A binder for this site has to cover a helical surface of mixed chemistry, where valines and tyrosines lie beside long, positively charged side chains. Burying the nonpolar part also means finding partners, or leaving access to water, for the polar groups around it. The target comes from Arthrobacter sp. 49Tsu3.1M3 and belongs to the response regulators that combine a CheY-like receiver domain with a winged-helix DNA-binding domain.

Target sequence: MLTLGALTLDSARRRGIGIRITPREYELLEYLIRRHDQIVTKREILDNVWDSSFERGDNVMEVYIGYLRRKIDIPFGIHSLTPVRGTGYLLRGRTGASGRQGPPVLDGES

Starting 63-residue minibinder: MKLTNKELLALFAYYMNRGDGKGLFKLLKKKFSEEEFKELKERLKRFVPDPVEEIEEEIEAEQ

Predicted starting complex, target first:
Amino acid sequence: MLTLGALTLDSARRRGIGIRITPREYELLEYLIRRHDQIVTKREILDNVWDSSFERGDNVMEVYIGYLRRKIDIPFGIHSLTPVRGTGYLLRGRTGASGRQGPPVLDGES
Amino acid sequence: MKLTNKELLALFAYYMNRGDGKGLFKLLKKKFSEEEFKELKERLKRFVPDPVEEIEEEIEAEQ
Repeated sequence: MLTLGALTLDSARRRGIGIRITPREYELLEYLIRRHDQIVTKREILDNVWDSSFERGDNVMEVYIGYLRRKIDIPFGIHSLTPVRGTGYLLRGRTGASGRQGPPVLDGES
Repeated sequence: MKLTNKELLALFAYYMNRGDGKGLFKLLKKKFSEEEFKELKERLKRFVPDPVEEIEEEIEAEQ
């Protein structure tokens, strides 16, 4: 089991727990969870989640970022997955900037 | 008007990141014939099948 806040993935079955996600969403979310609270570049995401030779890969990735946010952030009014201008994306495990407790659960995989 | 696959995906990314994936489908339905709209959806499905299918389900539920 891989967890970050309220997010739980079954890494053995490659599925979300309590969240309906597809294989591509799983790969993207797992990659980001394992690098929580670290800025991940667009190139790193493309190279590790999509094959980098895919001509429209950055546009496809951006659609899938929005697709994930629609499931993990937007329904709950939070901003755990955010763009970092000119660089890439950041998945936060906690809302440390505001001092509020986010839904962070670390499963020893940080 | 003609849309390349790159332009179509960029528009979809824009709408999805605003939480309004259905908004793109409404725009395309307004700008294009029924046949053209179906082709554009099929082109999107080739690249991003899962989000397109979920939005189709949402629209179908609204009738």

All structures and binding changes here came from a computational model, and none was measured.

In the starting complex, the binder's first helix lay along the target from Asn59 to Arg70. Binder Val48, in a loop, met target Val60, Val63 and Tyr64, while the fourth helix faced target Thr22, Tyr67, Arg70 and Lys71. Each variant was built on and compared with the best design so far, called the reference. Substitutions always refer to the binder.

## Variant 1: Val48 to Phe

Replacing Val48 with Phe made predicted affinity fall sharply. The valine had nestled against target Val60, Val63 and Tyr64, whereas the variant could not be placed with confidence. Phenylalanine is also hydrophobic, so its larger, flatter shape was the likely problem.

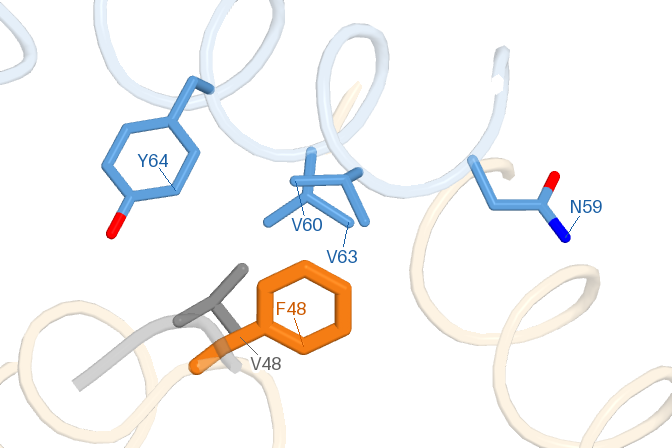
Val48 to Phe beside target Val60, Val63 and Tyr64, with the old side chain gray, the new one orange and target residues blue. Dashes in these pictures mark polar contacts in a single prediction; a bond that most other predictions lack is treated as absent in the text.

## Variant 2: Leu3 to Ile

Leu3 to Ile was predicted to be tolerated, ranking about level with the reference. Neither side chain held a steady contact with the target from this loop, so moving a methyl branch presumably mattered little. The reference kept its leucine.

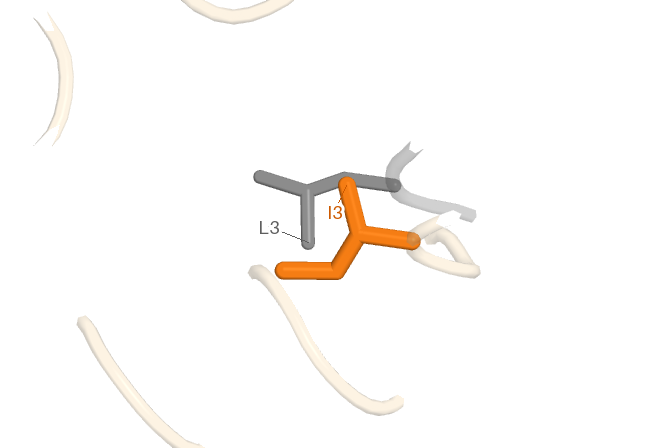
Leu3 to Ile, with no target residue near enough to be drawn.

## Variant 3: Glu58 to Arg

The calculation strongly disfavored Glu58 to Arg. On the fourth helix, the glutamate had formed a salt bridge with target Arg70, and after the charge reversal no reliable binding pose emerged. An attraction had probably become a repulsion between two arginines.

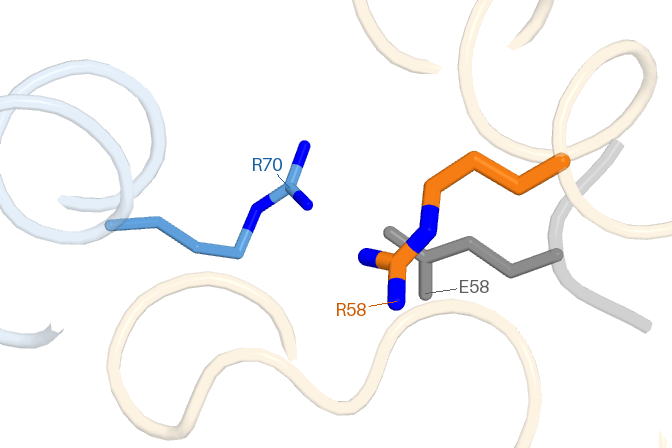
Glu58 to Arg near target Arg70.

## Variant 4: Leu9 to Phe

With Leu9 changed to Phe, the design ranked far worse. Leucine had rested against target Asn59 from the first helix, but the variant's position on the target was uncertain. A rigid aromatic ring may have fitted poorly where a branched aliphatic chain had sat.

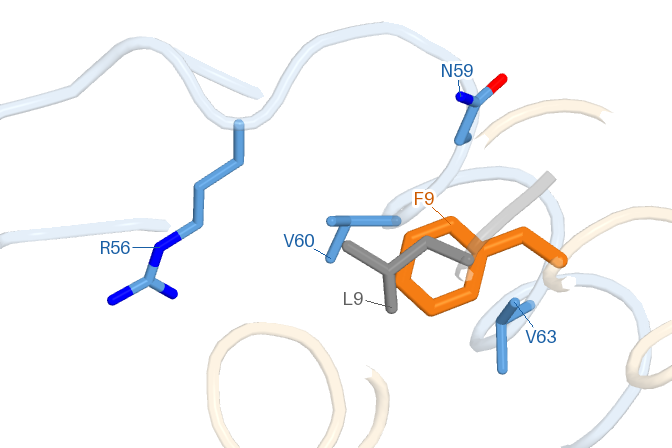
Leu9 to Phe among target Arg56, Asn59, Val60 and Val63.

## Variant 5: Asn5 to Asp

Asn5 to Asp was predicted to boost binding. Both residues, near the start of the first helix, only grazed target Arg56, so no new contact explained the gain. A negative charge might have attracted that arginine from a distance or stabilized the helix's amino end. This variant became the reference.

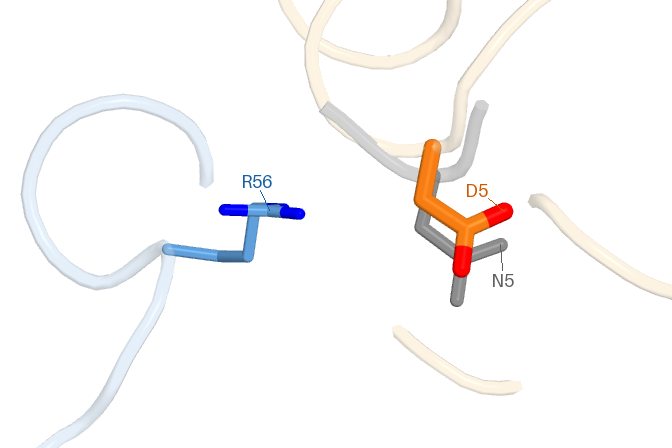
Asn5 to Asp near target Arg56.

## Variant 6: Phe12 to Tyr and Asp50 to Gly

Combining Phe12 to Tyr with Asp50 to Gly was predicted to be severely damaging. Phe12, on the first helix, had covered target Val63. Asp50, at the start of the fourth, had hydrogen-bonded to target Thr22 and leaned on Tyr67. The model found no dependable arrangement for the variant. Either a hydroxyl near a nonpolar surface or the missing carboxylate could have been responsible.

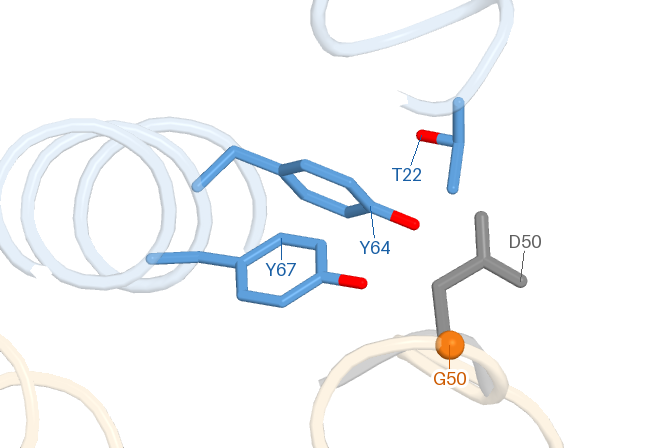
Asp50 to Gly near target Thr22, Tyr64 and Tyr67, with the variant overlaid on the earlier design's pose.

## Variant 7: Leu11 to Met and Phe47 to Tyr

Predicted affinity rose when Leu11 to Met was paired with Phe47 to Tyr. Position 11, in the first helix, had no lasting target contact before or after. On the third helix, Phe47 had lain against target Arg56, and the tyrosine reached Val60 as well. Broader packing may have helped, although neither substitution could be credited alone. Both joined Asp5 in the new reference.

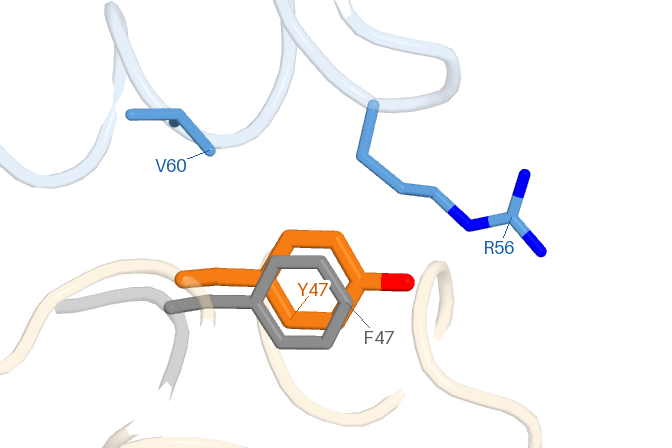
Phe47 to Tyr beside target Arg56 and Val60.

## Variant 8: Pro51 to Ala and Glu58 to Asp

Pro51 to Ala together with Glu58 to Asp ranked much worse. Early in the fourth helix, the proline ring had packed against target Tyr64 and Tyr67, while Glu58 paired with Arg70. No convincing complex was obtained. Alanine offers less surface and rigidity, and aspartate keeps the charge with a shorter reach, so either could have contributed.

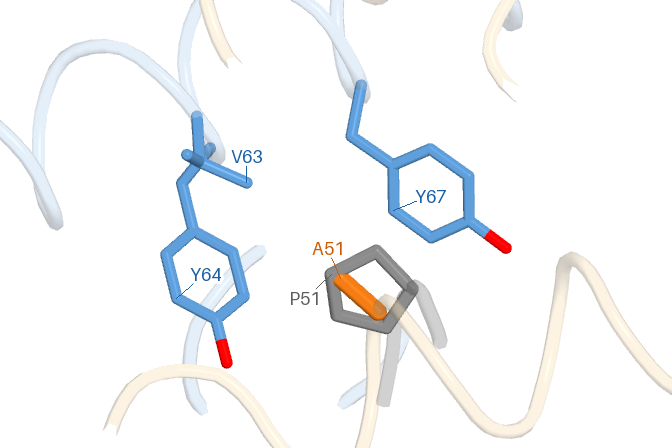
Pro51 to Ala beside target Val63, Tyr64 and Tyr67.

## Variant 9: Leu9 to Met

Leu9 to Met was predicted to diminish binding. Leucine had touched target Asn59 and Val63 in the reference, and methionine exchanged Val63 for Val60. Elsewhere, binder Pro51 picked up Val63 and binder Asp5 lost its contact with Arg56. The flexible chain seemed easier to accommodate than phenylalanine, yet a poorer fit than leucine.

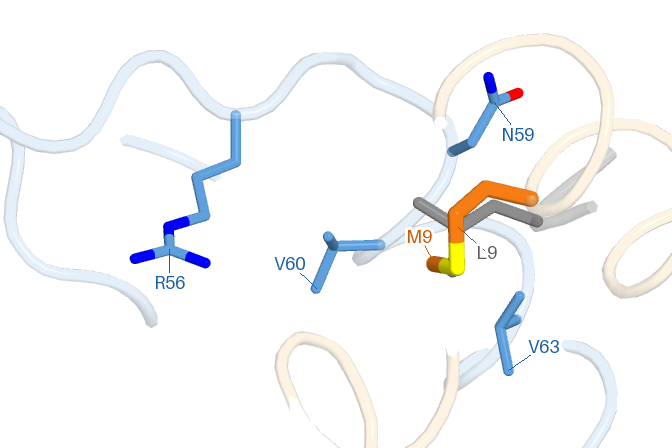
Leu9 to Met among target Arg56, Asn59, Val60 and Val63.

## Variant 10: Pro49 to Gly and Glu58 to Ile

The pair Pro49 to Gly and Glu58 to Ile brought a steep fall in predicted affinity. Pro49 had only brushed target Tyr64, and Glu58 had supplied a salt bridge to Arg70. The variant lacked a trustworthy pose. Isoleucine cannot form that bridge, but glycine may also have loosened the start of the fourth helix.

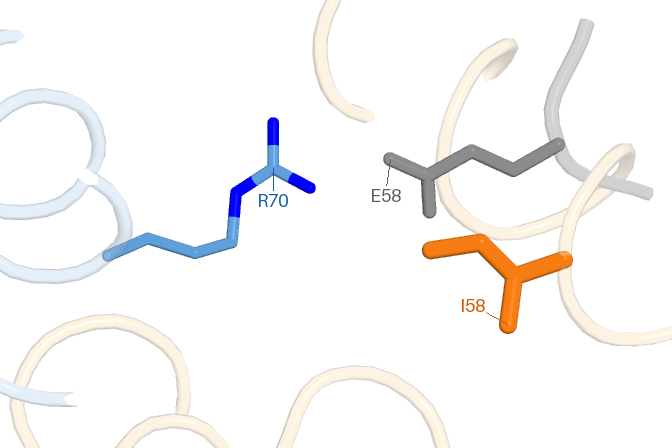
Glu58 to Ile near target Arg70.

## Variant 11: Arg18 to Leu and Pro51 to Leu

Arg18 to Leu with Pro51 to Leu was heavily disfavored by the calculation. Arg18, on the first helix, had made marginal contact with target Ile74, while Pro51 sat against Tyr64 and Tyr67. The binding geometry became uncertain. As with the alanine variant, losing the compact proline ring was a plausible cause, but a second substitution again clouded the reading.

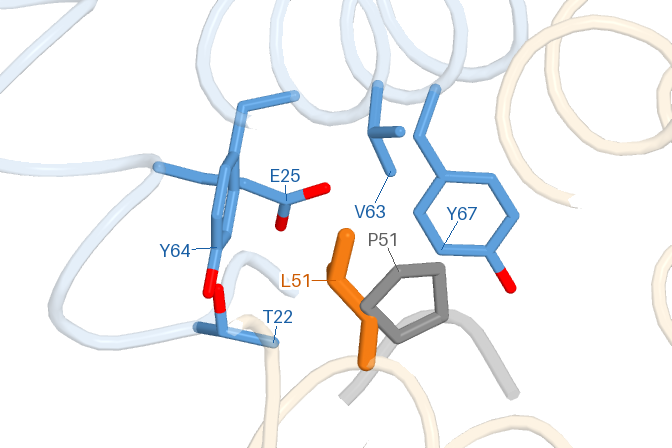
Pro51 to Leu surrounded by target Thr22, Glu25, Val63, Tyr64 and Tyr67.

## Variant 12: Glu54 to Tyr

Changing Glu54 to Tyr lowered predicted affinity. From the fourth helix, the glutamate had hydrogen-bonded to target Tyr67 and formed salt bridges with Arg70 and Lys71. Tyrosine packed against the same residues without those polar bonds. Binder Gly19 gained a backbone hydrogen bond to Arg70, and binder Pro51 reached Val63, but these apparently did not make up for the lost charge pairing.

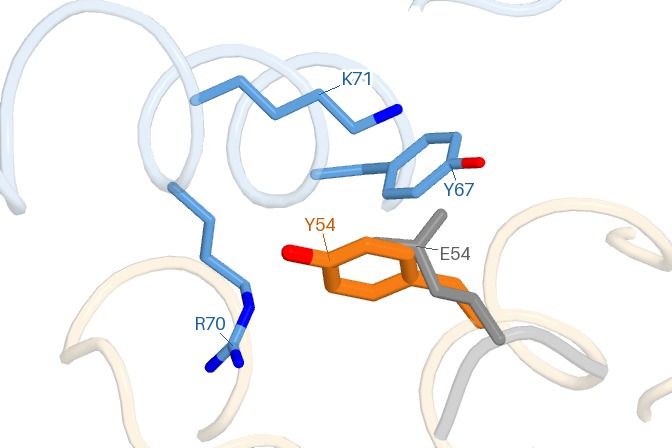
Glu54 to Tyr facing target Tyr67, Arg70 and Lys71.

## Variant 13: Leu9 to Asp

Leu9 to Asp was predicted to be highly damaging. Leucine's packing on target Asn59 and Val63 gave way to an unresolved binding mode. A carboxylate is costly to strip of water beside a valine. Together with the phenylalanine and methionine results, this suggested that both nonpolar character and shape mattered here.

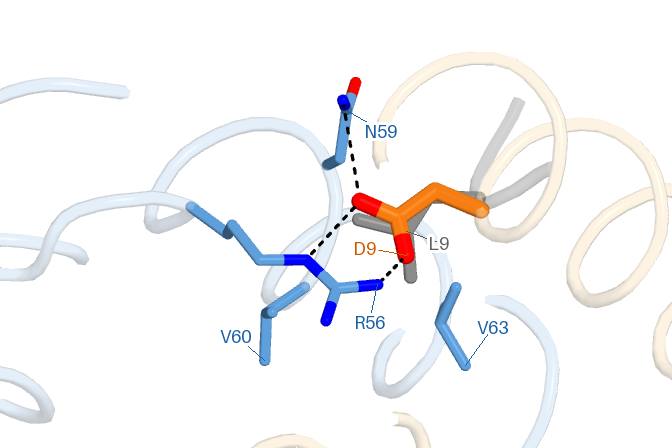
Leu9 to Asp among target Arg56, Asn59, Val60 and Val63.

## Variant 14: Ala13 to Leu

The design carrying Ala13 to Leu ranked far below the reference. Alanine's methyl group had fitted against target Glu62 and Val63, and with leucine the model could not dock the binder reliably. The first helix probably approached the target too closely here to admit a larger side chain.

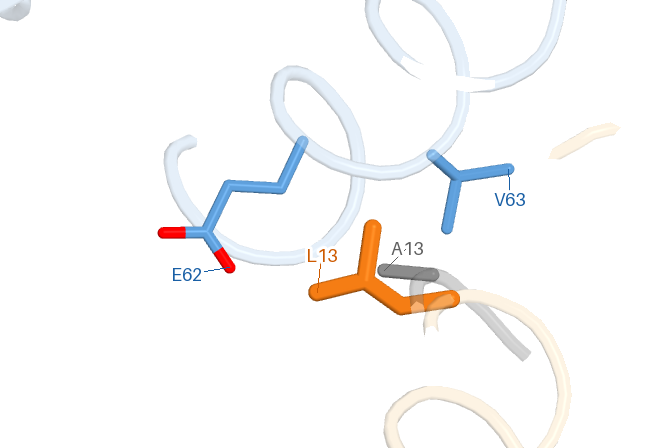
Ala13 to Leu against target Glu62 and Val63.

## Variant 15: Asn17 to His

Asn17 to His was disfavored by the calculation. Asparagine, on the first helix, had hydrogen-bonded to the backbone of target Glu62, touched Gly66, and engaged Arg69 through both a backbone hydrogen bond and a further one. Histidine lost that last bond but kept the rest and added packing on Ile65, while binder Pro51 reached Val63. The amide seemed the better match for these polar partners.

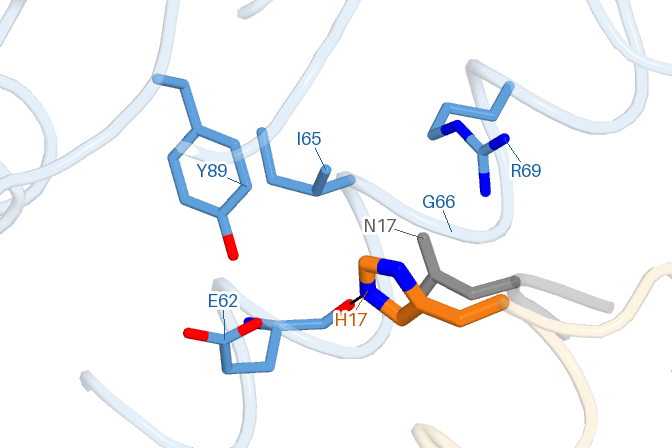
Asn17 to His near target Glu62, Ile65, Gly66, Arg69 and Tyr89.

## Variant 16: Val48 to His

Predicted affinity dropped steeply with Val48 to His. The loop valine had filled the space beside target Val60, Val63 and Tyr64, and its replacement left no well-defined complex. Since polar histidine and nonpolar phenylalanine both fared badly, ring bulk was the simplest shared explanation.

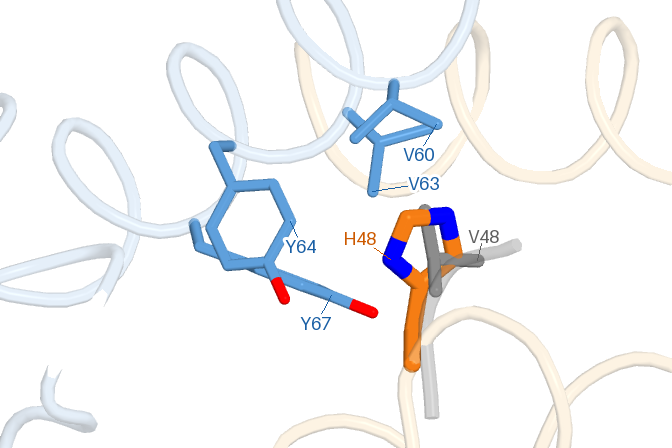
Val48 to His beside target Val60, Val63, Tyr64 and Tyr67.

## Variant 17: Ile55 to Met

Ile55 to Met was predicted to be advantageous. Isoleucine had scarcely reached target Arg70 from the fourth helix, whereas methionine packed against it, and binder Pro51 gained contact with Val63. Arginine has a hydrocarbon stem as well as a charged tip, and a longer, flexible neighbor may have suited it. Met55 was carried into the new reference.

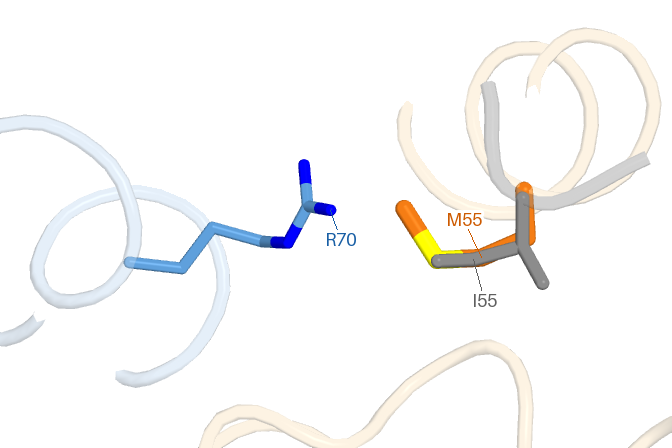
Ile55 to Met beside target Arg70.

## Variant 18: Asp50 to Val and Met55 to Trp

Introducing Asp50 to Val alongside Met55 to Trp was predicted to diminish binding greatly. Asp50 had hydrogen-bonded to target Thr22 and Tyr64 and packed on Tyr67, while Met55 lay against Arg70. The variant could not be positioned with any certainty. Valine's side chain cannot make those bonds and tryptophan may have been too bulky, but their effects were inseparable.

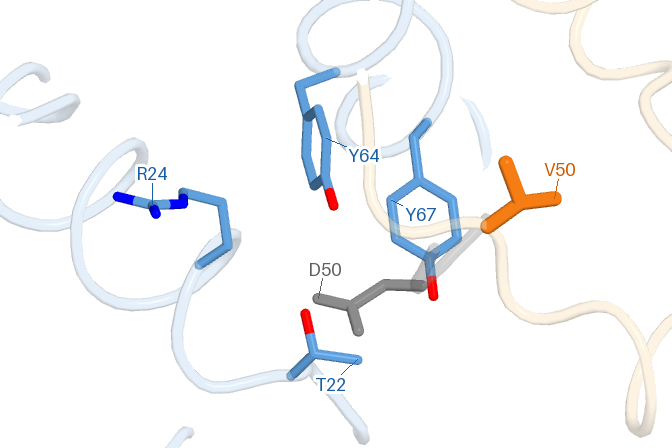
Asp50 to Val near target Thr22, Arg24, Tyr64 and Tyr67, with the variant superimposed on the earlier design's pose.

## Variant 19: Lys38 to Glu and Tyr47 to Phe

Lys38 to Glu plus Tyr47 to Phe left predicted affinity essentially unchanged. Position 38, on the third helix, made no steady target contact with either charge. Phenylalanine kept tyrosine's packing on target Arg56 and Val60, although binder Asn17 lost a hydrogen bond to Arg69. The tyrosine hydroxyl therefore looked dispensable, unless the substitutions offset each other. The reference was retained.

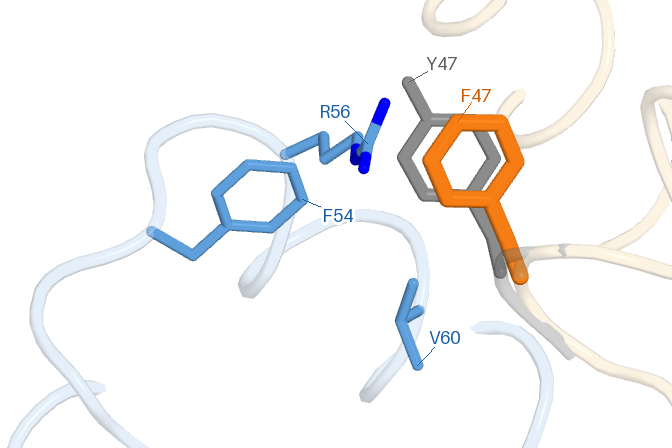
Tyr47 to Phe near target Phe54, Arg56 and Val60.

## What this target wants from a binder

The best design was variant 17, which carried Asn5 to Asp, Leu11 to Met, Phe47 to Tyr and Ile55 to Met. It ranked far better than the starting design, with a confidently predicted interface.

Final sequence: MKLTDKELLAMFAYYMNRGDGKGLFKLLKKKFSEEEFKELKERLKRYVPDPVEEMEEEIEAEQ

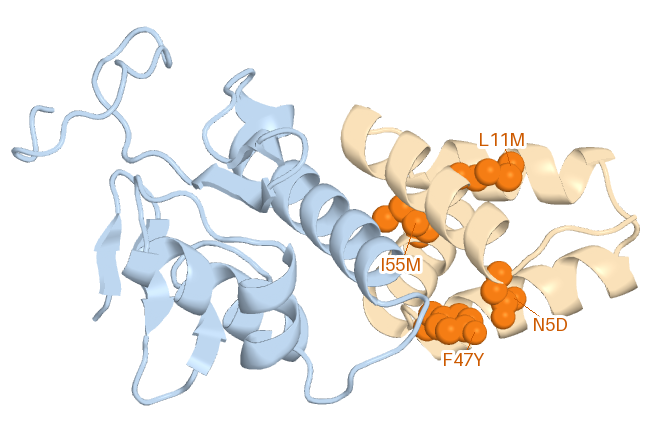
The final complex, with the target pale blue, the binder pale orange and side chains that differ from the start shown as orange spheres.

Around target Val60 and Val63, the predictions favored closely fitted nonpolar side chains: leucine at binder position 9, a small alanine at 13 and a compact valine at 48. Either aromatic residue tried at 47 covered target Arg56 and Val60. Binder Phe12, Met16 and Pro51 completed the packing from target Val63 to Tyr67, though none was tested alone.

At the polar margins, the predictions favored glutamates at binder positions 54 and 58 facing target Arg70 and Lys71, with a flexible methionine at 55 against Arg70. They also preferred asparagine at 17 for target Glu62 and Arg69, and aspartate at 5 near Arg56. Binder Asp50 bonded to target Thr22 and Tyr64 and appeared worth keeping, on the evidence of paired substitutions only.

The calculations argued against extra bulk at binder positions 9, 13 and 48, a negative charge at 9, a positive charge at 58, and trading the polar bonds of 17 or 54 for ring packing.